Side-chain changes in a nanobody directed at Immunity protein 10

The site on Immunity protein 10 from Actinomycetes posed a problem of mixed chemistry. Its strands and loops placed nonpolar side chains among hydroxyls, amides and carboxylates, so a binder covering it had to weigh the burial of greasy surface against the cost of stripping water from polar groups. A series of variants of a 118-residue nanobody was compared at this site. All structures and binding effects were model predictions, and experiments might show otherwise.

Target sequence: MVTLTIRDIEIDDDSPMLLVGMGEHLDEDGFNIIFTANLQHNEYQENSNWPEGESYCVTNTDGLTSFGGVTEVDLDGSSLRMTFSEKTALVMELPDRELMFQIAPGVTDLNALSRILKSIFTCGRPEYHPRLTGLPLG

Starting nanobody sequence: EVQLVESGGGVVQPGRSLRLSCAASGFDLGLYYMHWVRQAPGKGLEWIGNINPLGYTKYNPSLKSLVTISRDDSTNTLYLQMNSLRAEDTAIYYCARQLGISNQLKYWGKGTLVTVSS

Backbone model:
């Protein structure tokens, strides 16, 4: 398990698109990751590498996107733990299959974060949904 | 090696339409946030829009009715359709690949010139 201190979180709720971006440092070459989902199928976007657009996606520090691949998500206070499939962690060049995101104080509204993450990770086909613990908060 | 090559520019009459292409090599274009940006003579960069890996597009509000971004994953090519071209659309048009959360554009093409004149 690799622990990363998260000092920058971007939440973009531009329905039907949801985005959560997390990073160690603002405007630096530190670790960052983006989670995105389209809550509705949109004919204007069917020409994608994931031809069905049926799941959330994960974008790594270099901008490479994988569809699905999160197997577990656990939010406990400001500690966000995620587990990725072995294939996804390798392809995405993650530092480990299991990442602990320690969210620094005051970075975000944790209730808003938990609700958006739940919506993202329950989007699309059930076989891609991670096991969720502690989401949503409250 | 990551490369982006824009094409389809040239001289076009006002009111006409034009489609620009961006051929990508060295990476799978559909797995990245891809952008179109332009620069008119003597002016700064102007963001046109993007397409994300889910195929969802966002546009500069001032251009939204005039442009359409699409991609063809089988040819690894990004497109910009421009309609009702005006003289102020004269610019060098670039495609670019986004870095993660910071929205920094990491790789750029060399651009293709569009000149709108009679």
């Amino acid at each position: 398990m690799v622990t990363l201190t998260i000092r920058d979180i971007e939440i973009d709720d531009d329905s039907p698109m949801l985005l959560v971006g997390m990073g160690e440092h603002l405007d630096e070459d530190g670790f960052n990751i983006i989670f995105t989902a389209n809550l509705q199928h949109n004919e204007y976007q069917e020409n994608s590498n994931w031809p069905e657009g049926e799941s959330y996606c994960v974008t790594n520090t270099d901008g490479l996107t994988s569809f699905g691949g999160v197997t577990e998500v656990d939010l406990d206070g400001s500690s966000l733990r995620m587990t990725f499939s072995e294939k996804t962690a390798l392809v995405m060049e993650l530092p480990d299959r299991e990442l602990m995101f320690q969210i620094a104080p005051g970075v975000t509204d944790l209730n808003a974060l938990s609700r958006i993450l739940k919506s993202i990770f329950t989007c699309g086909r059930p076989e891609y949904h991670p096991r969720l613990t502690g989401l949503p908060l409250g | 090696e990551v490369q982006l090559v824009e094409s389809g520019g040239g001289v076009v009459q006002p009111g006409r339409s034009l489609r620009l292409s961006c051929a990508a090599s060295g990476f799978d274009l559909g797995l990245y946030y891809m952008h179109w940006v332009r620069q008119a003579p003597g002016k700064g960069l102007e963001w046109i829009g993007n397409i994300n890996p889910l195929g969802y597009t966002k546009y500069n509000p001032s251009l939204k009715s005039l442009v359409t971004i699409s991609r063809d994953d089988s040819t690894n090519t990004l497109y910009l359709q421009m309609n009702s071209l005006r003289a102020e659309d004269t610019a060098i048009y670039y495609c670019a690949r986004q870095l993660g959360i910071s929205n920094q554009l990491k790789y750029w093409g060399k651009g293709t010139l569009v000149t709108v004149s009679s």

Residues were numbered sequentially along each chain, without an antibody numbering scheme. Each candidate was made from, and compared with, the best design up to that point, called the parent.

The first candidate combined Tyr33Phe in CDR1 with Ile101Arg in CDR3. Tyr33 had hydrogen-bonded to target Thr36, while Ile101 had rested on target Gly21, Met22 and Asn32. With these changes, the binder was predicted to grip the target far better. Phe33 lay against target Leu19, and Arg101 kept the isoleucine's neighbours while adding target Ile34, a salt bridge to Asp8 and a hydrogen bond to the His25 backbone. Either nonpolar packing or charge pairing could have accounted for the gain, and both changes were carried forward.

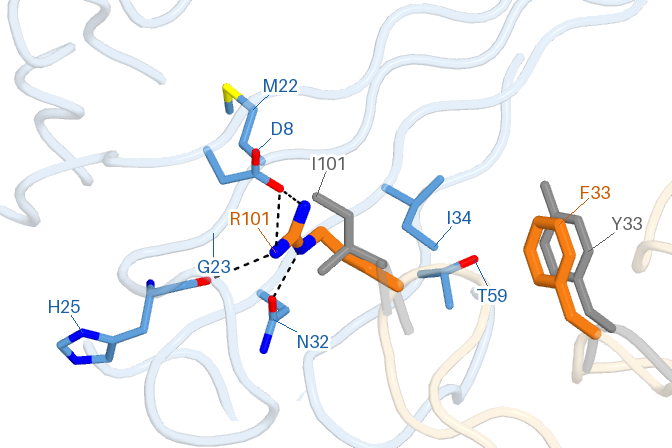
Ile101Arg and Tyr33Phe, with old side chains in gray, new ones in orange, and target residues including Asp8, Asn32 and Ile34 in blue. Each close-up shows one of several predicted models, with close polar atoms joined by dashes; the text goes by what most predictions agree on, which may be fewer bonds.

Phe33Asn and Tyr56Lys replaced the rings that touched target Leu19 and, from CDR2, Met17. Their computed effect on binding was negative, and the parent was retained. Neither new residue found a lasting partner, and the nanobody sat differently, perhaps because polar side chains matched this nonpolar surface poorly.

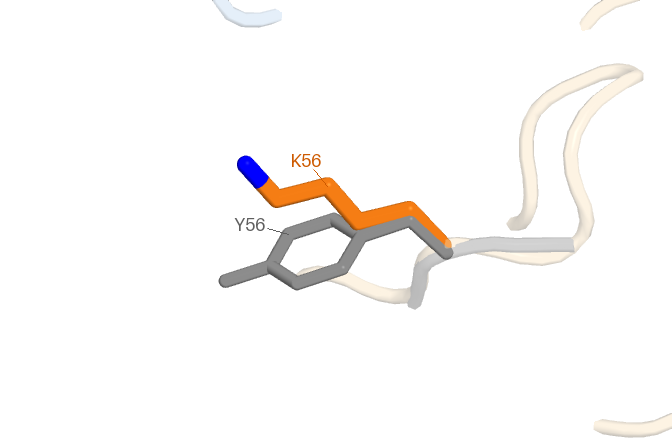
Tyr56Lys, with the parent superimposed on the candidate's pose.

Leu99Ser and Ser102Arg both lay in CDR3, where Leu99 had leaned on target Asp62 and Ser102 had only grazed target Glu10. Compared with the parent, this candidate was predicted to bind better, and it took the parent's place. Ser99 lightly brushed target Thr61, Asp62 and Gly63, while Arg102 formed a salt bridge with target Asp8 and lay along Glu10. A cation plausibly suited that acidic strand, although removing leucine from beside a carboxylate may also have helped.

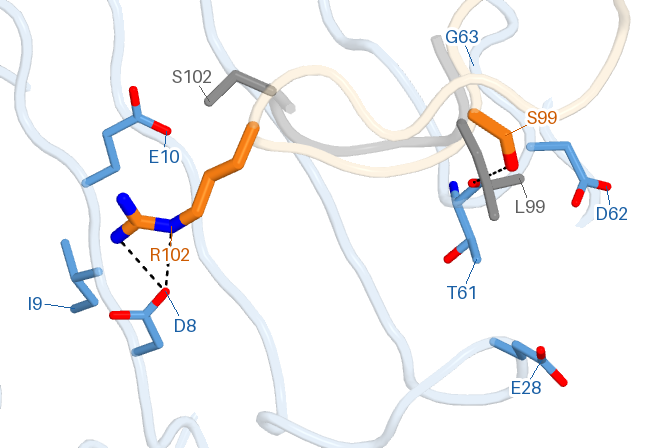
Leu99Ser and Ser102Arg near target Asp8, Glu10, Thr61 and Asp62.

Phe33Gly removed the ring on target Leu19, and Arg101Thr shortened the side chain spanning target Asp8, Gly21, Met22, Asn32 and Ile34. The modelled association seemed to deteriorate sharply, and neither change was kept. Gly33 made no stable contact, Thr101 offered only a hydrogen bond to target Asn32, and binder Leu54 left target Met17. Losing packing at both changed positions was the likely cause.

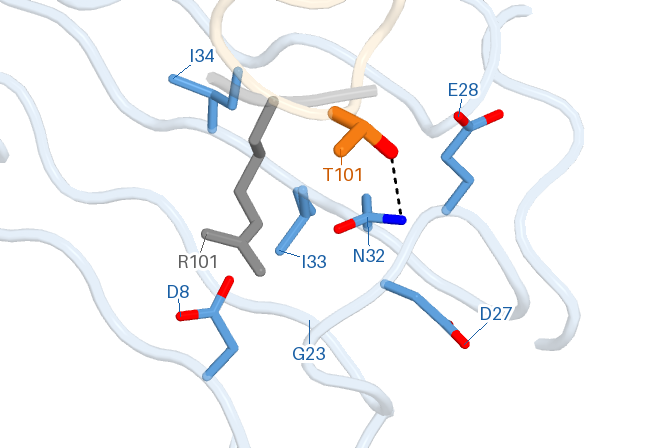
Arg101Thr beside target Asp8, Asn32 and Ile34.

Ser99Ala and Arg102Lys altered the serine near target Asp62 and the arginine on target Asp8 and Glu10. Judged against the parent, they conferred essentially no change in predicted binding and were not adopted. Ala99 touched target Asp62 and Lys102 preserved the salt bridge to Asp8, suggesting that either cation could serve.

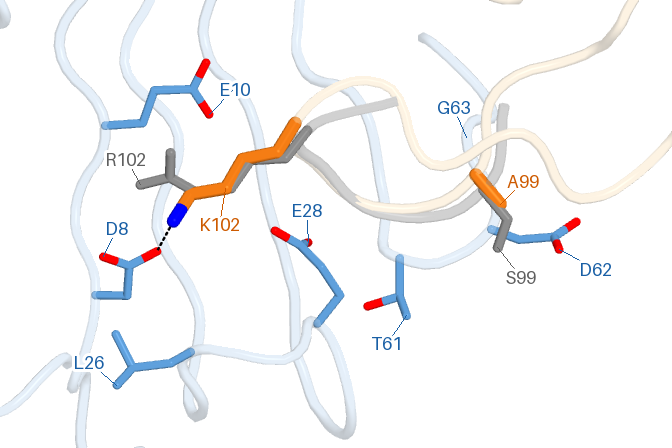
Arg102Lys and Ser99Ala with target Asp8, Glu10 and Asp62.

Tyr32Phe took the hydroxyl from a CDR1 ring lying on target Gly63 and Leu64, while Ser99Lys lengthened the residue near target Asp62. According to the prediction, the binder was no better or worse at holding the target, so the parent stood. Phe32 kept the same partners, Lys99 met target Asp62, and binder Gln104 gained a hydrogen bond to the backbone of target Glu28. The ring at position 32 appeared to do its work without the hydroxyl.

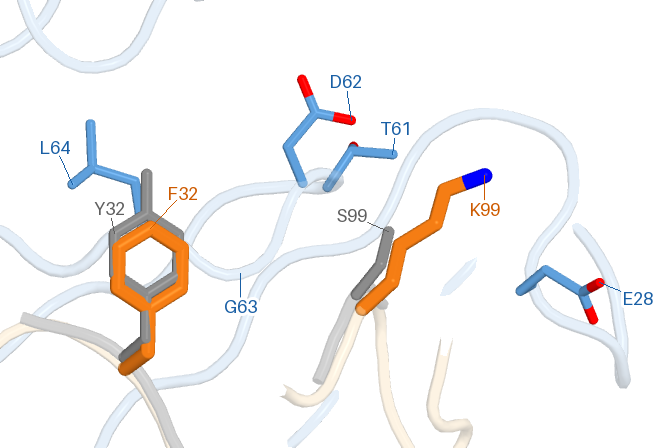
Tyr32Phe and Ser99Lys near target Asp62, Gly63 and Leu64.

Leu31Gly and Gly100Arg affected residues whose backbones hydrogen-bonded to those of target Thr65 and Thr61, respectively; Leu31 also touched target Leu64. With this pair, the binder was expected to grip the target worse, and it was set aside. Both positions lost their contacts as the nanobody took up a different placement. Because backbone pairing demands precise geometry, either a looser CDR1 or a bulkier CDR3 might have disturbed it.

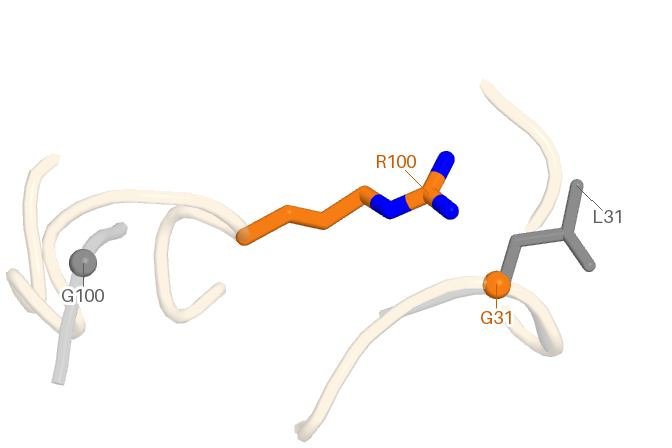
Leu31Gly and Gly100Arg, with the parent laid over the candidate's pose.

Arg102Lys was then made alone, at the residue engaging target Asp8 and Glu10. Its predicted effect was neutral, and arginine stayed. Lysine retained the Asp8 salt bridge without packing against Glu10, which implied that the charge mattered more than the shape of the group carrying it.

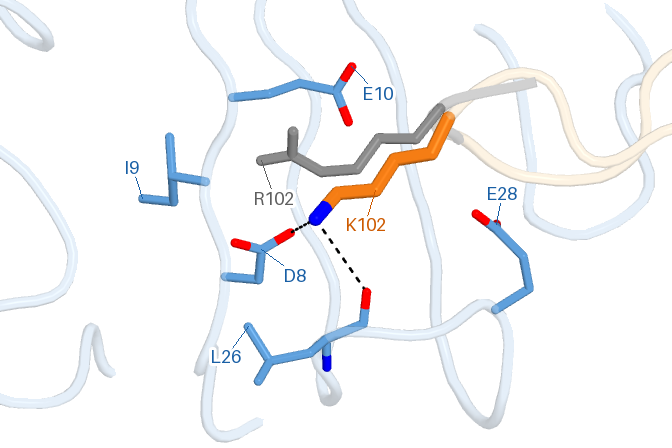
Arg102Lys beside target Asp8, Ile9 and Glu10.

Arg101Glu reversed the charge of the residue that paired with target Asp8 and covered the patch around Gly21 and Ile34. Relative to the parent, computed binding was worse, and the change was dropped. Glu101 held no steady contact and the binder shifted, consistent with repulsion from target Asp8 and the cost of burying a carboxylate.

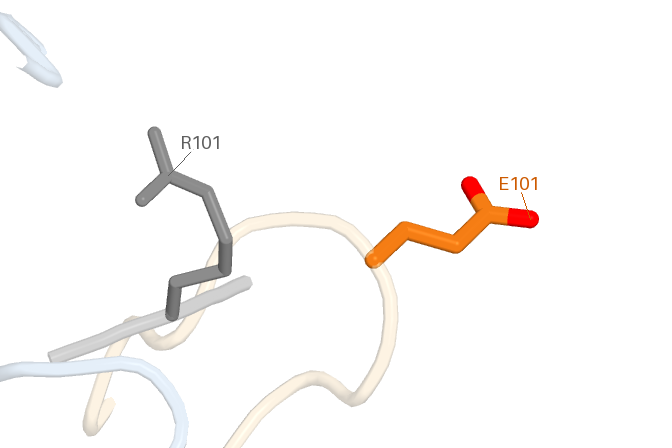
Arg101Glu, with the parent aligned to the candidate's pose.

Arg101Ile returned the starting residue to that patch, giving up arginine's salt bridge to target Asp8 and its hydrogen bonds to Asn32 and the Met22 backbone. In the model, association seemed to improve, and this candidate became the parent. Ile101 packed against target Asp8, Gly21, Met22, Asn32 and Ile34. Binder Arg102 added packing on target Asp8 and a hydrogen bond to the Ile9 backbone, and binder Ser99 settled against target Asp62. With Arg102 already supplying a charge, a compact nonpolar neighbour probably fitted better. This also hinted that Tyr33Phe had driven the first gain, although it was never tried alone.

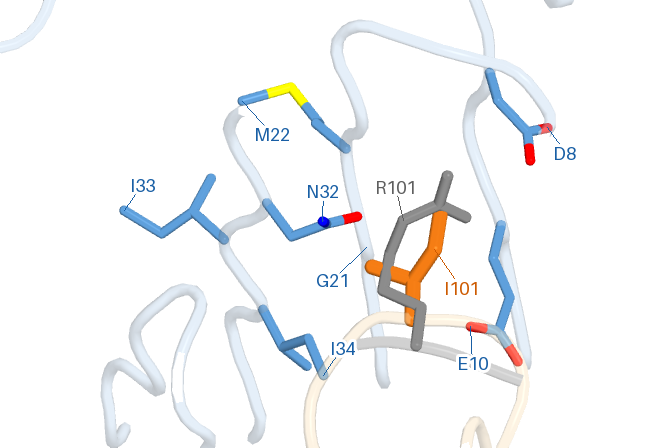
Arg101Ile among target Asp8, Gly21, Met22, Asn32 and Ile34.

Phe33Gly and Tyr107Ser removed one ring resting on target Leu19 and Thr59 and another, in CDR3, that only skimmed target Asp62. Judged against the parent, they conferred greatly diminished binding in the prediction and were discarded. Neither replacement engaged the target, and binder Ser99, Ile101 and Arg102 each lost some packing. The gap at position 33 was the likelier cause, though Tyr107 might have supported its loop.

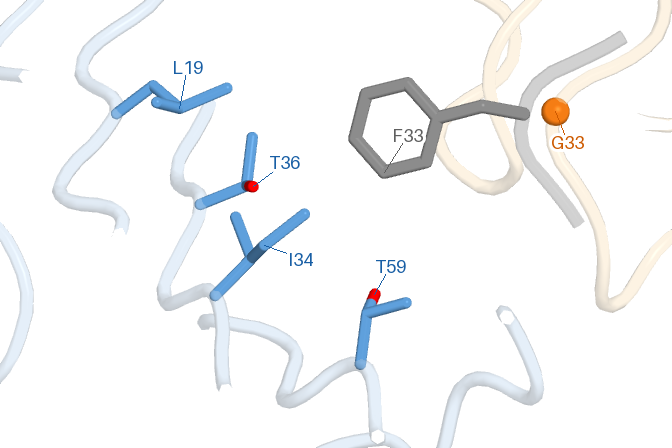
Phe33Gly facing target Leu19, Ile34, Thr36 and Thr59.

Tyr32Leu and Ile101Leu substituted the ring on target Gly63 and Leu64 and the side chain on the patch around target Gly21. According to the prediction, they made the binder far worse at holding the target, and the parent remained. Neither leucine kept a stable contact, the nanobody shifted, and its Leu31 and Pro53 lost interactions with the target's Leu64 and Thr65 segment. Nonpolar character alone seemed insufficient, with shape mattering at one or both positions.

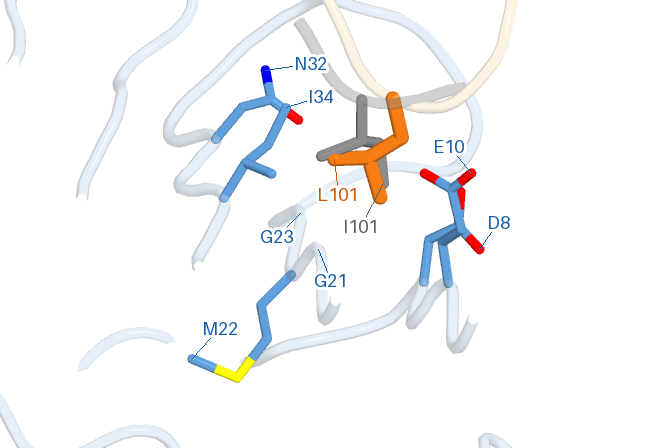
Ile101Leu near target Gly21, Met22, Asn32 and Ile34.

Arg97Ala truncated a residue at the base of CDR3 that formed a salt bridge with target Asp62. The modelled effect on binding was strongly negative, so arginine was retained. Alanine made no lasting contact and the binder moved. The charge pair probably anchored the interface, although the arginine may also have shaped CDR3.

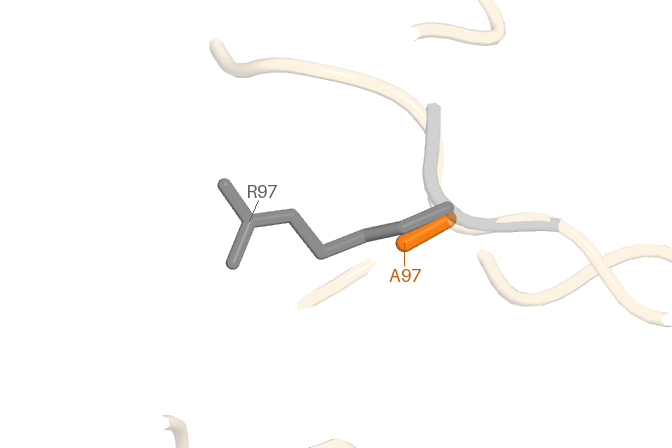
Arg97Ala, with the parent superimposed on the candidate's pose.

Phe33Trp enlarged the ring on target Leu19 and Thr59, while Tyr56Phe trimmed the one on target Pro16 and Met17. This candidate ranked far below the parent in predicted binding and was not kept. Phe56 preserved its contacts, whereas Trp33 touched target Ile34 and Thr59, and CDR3 lost interactions with target Asp8, Met22 and Thr61. The larger ring may have displaced CDR3, but a cost from the missing hydroxyl could not be excluded.

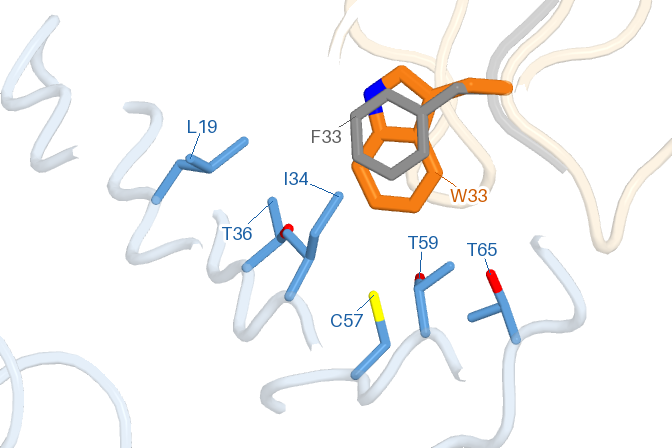
Phe33Trp among target Leu19, Ile34 and Thr59.

Ser99Glu and Gly100Asp replaced residues that both hydrogen-bonded to the backbone of target Thr61, with Ser99 also touching target Asp62. With them, the binder was predicted to grip far worse, leaving the parent in place. Neither acid found a steady partner, and the binding orientation changed. Repulsion from target Asp62 was a reasonable explanation, as was the loss of glycine's backbone freedom.

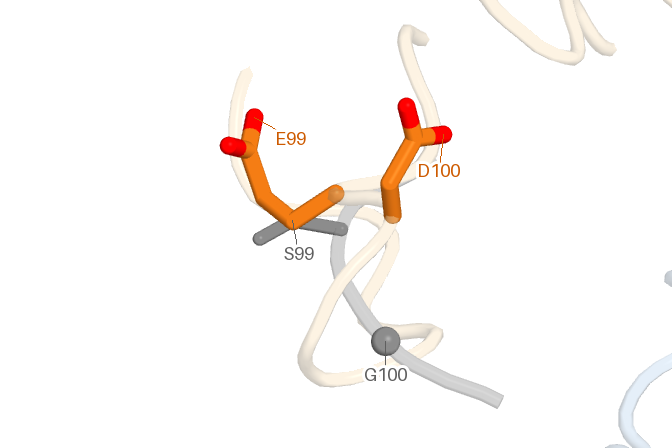
Ser99Glu and Gly100Asp, with the parent laid over the candidate's pose.

Pro53Gly and Arg102Tyr changed a CDR2 proline contacting target Asn49 and Thr65 and the arginine lying along target Asp8, Ile9 and Glu10. Their computed effect was strongly negative, and both were rejected. Gly53 lost contact, while Tyr102 touched and hydrogen-bonded to target Asp8 without a salt bridge. The binder shifted, also losing interactions with target Leu19, Ala37 and Thr61. Lost charge, a more flexible CDR2, or both could have been responsible.

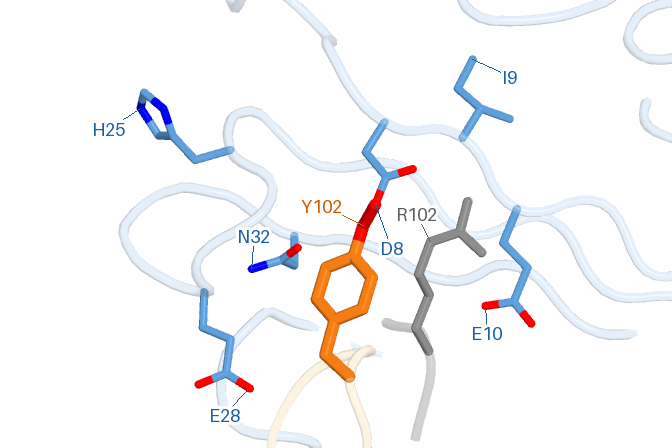
Arg102Tyr beside target Asp8, Ile9 and Glu10.

Phe33Trp was also made alone, again replacing the ring on target Leu19 and Thr59. The predicted association seemed to deteriorate, though less than when Tyr56Phe accompanied it, and phenylalanine stayed. Trp33 kept only Leu19. Binder Ile101 exchanged target Asp8, Met22 and Asn32 for Glu10 and Leu26, and binder Arg102 gained a salt bridge to target Glu10. The indole apparently nudged CDR3 from its seat, at a cost that the added charge pair did not repay.

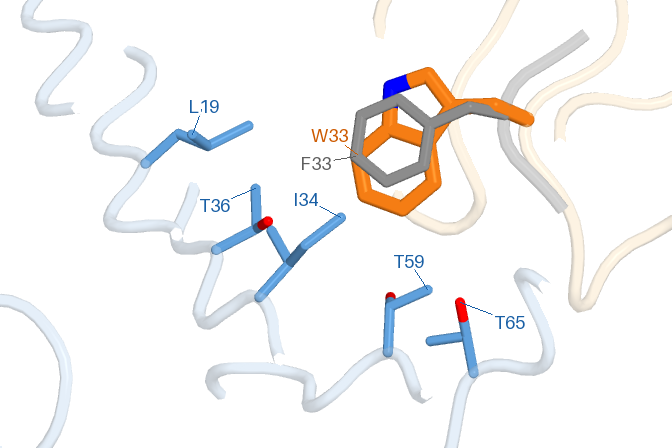
Phe33Trp with target Leu19, Ile34, Thr36 and Thr59.

The best design overall was therefore the candidate produced by Arg101Ile. It differed from the start by Tyr33Phe, Leu99Ser and Ser102Arg, and was predicted to bind far better, through a confidently modelled interface.

Final nanobody sequence: EVQLVESGGGVVQPGRSLRLSCAASGFDLGLYFMHWVRQAPGKGLEWIGNINPLGYTKYNPSLKSLVTISRDDSTNTLYLQMNSLRAEDTAIYYCARQSGIRNQLKYWGKGTLVTVSS

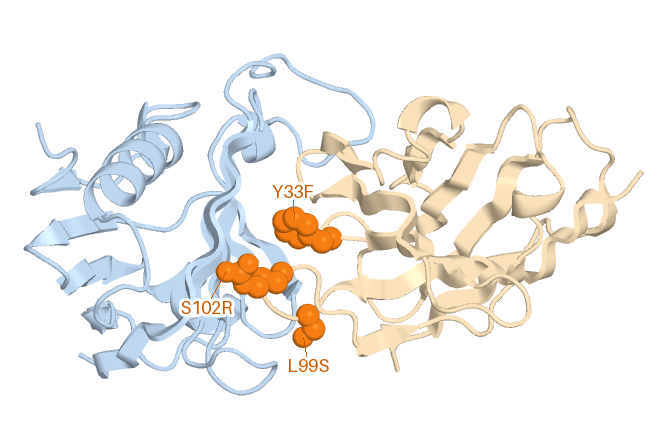
The whole final complex, with the target pale blue, the binder pale orange, and side chains that differ from the start as orange spheres.

Taken together, the predictions favored closely fitted nonpolar side chains flanked by cations facing the target's acids. Binder position 33 did best with phenylalanine on target Leu19 and Thr59, and position 101 with isoleucine on the patch around target Gly21 and Ile34. Arginine was favored at 97, opposite target Asp62, and arginine or lysine at 102, opposite target Asp8. The favored designs also kept an aromatic ring at 32, proline at 53, tyrosine at 56, and the backbone pairing of Leu31 and Gly100, although these were changed only in pairs. Binder Leu54, on target Cys57 and Phe67, and binder Lys58, paired with target Asp12 and Asp14, belonged to the interface but were never varied. Position 99 tolerated serine, alanine or lysine. The predictions argued against tryptophan at 33, glutamate at 101 and truncating Arg97 and, on the less direct evidence of paired changes, against removing the ring at 33, placing leucines at 32 and 101, or putting acids at 99 and 100.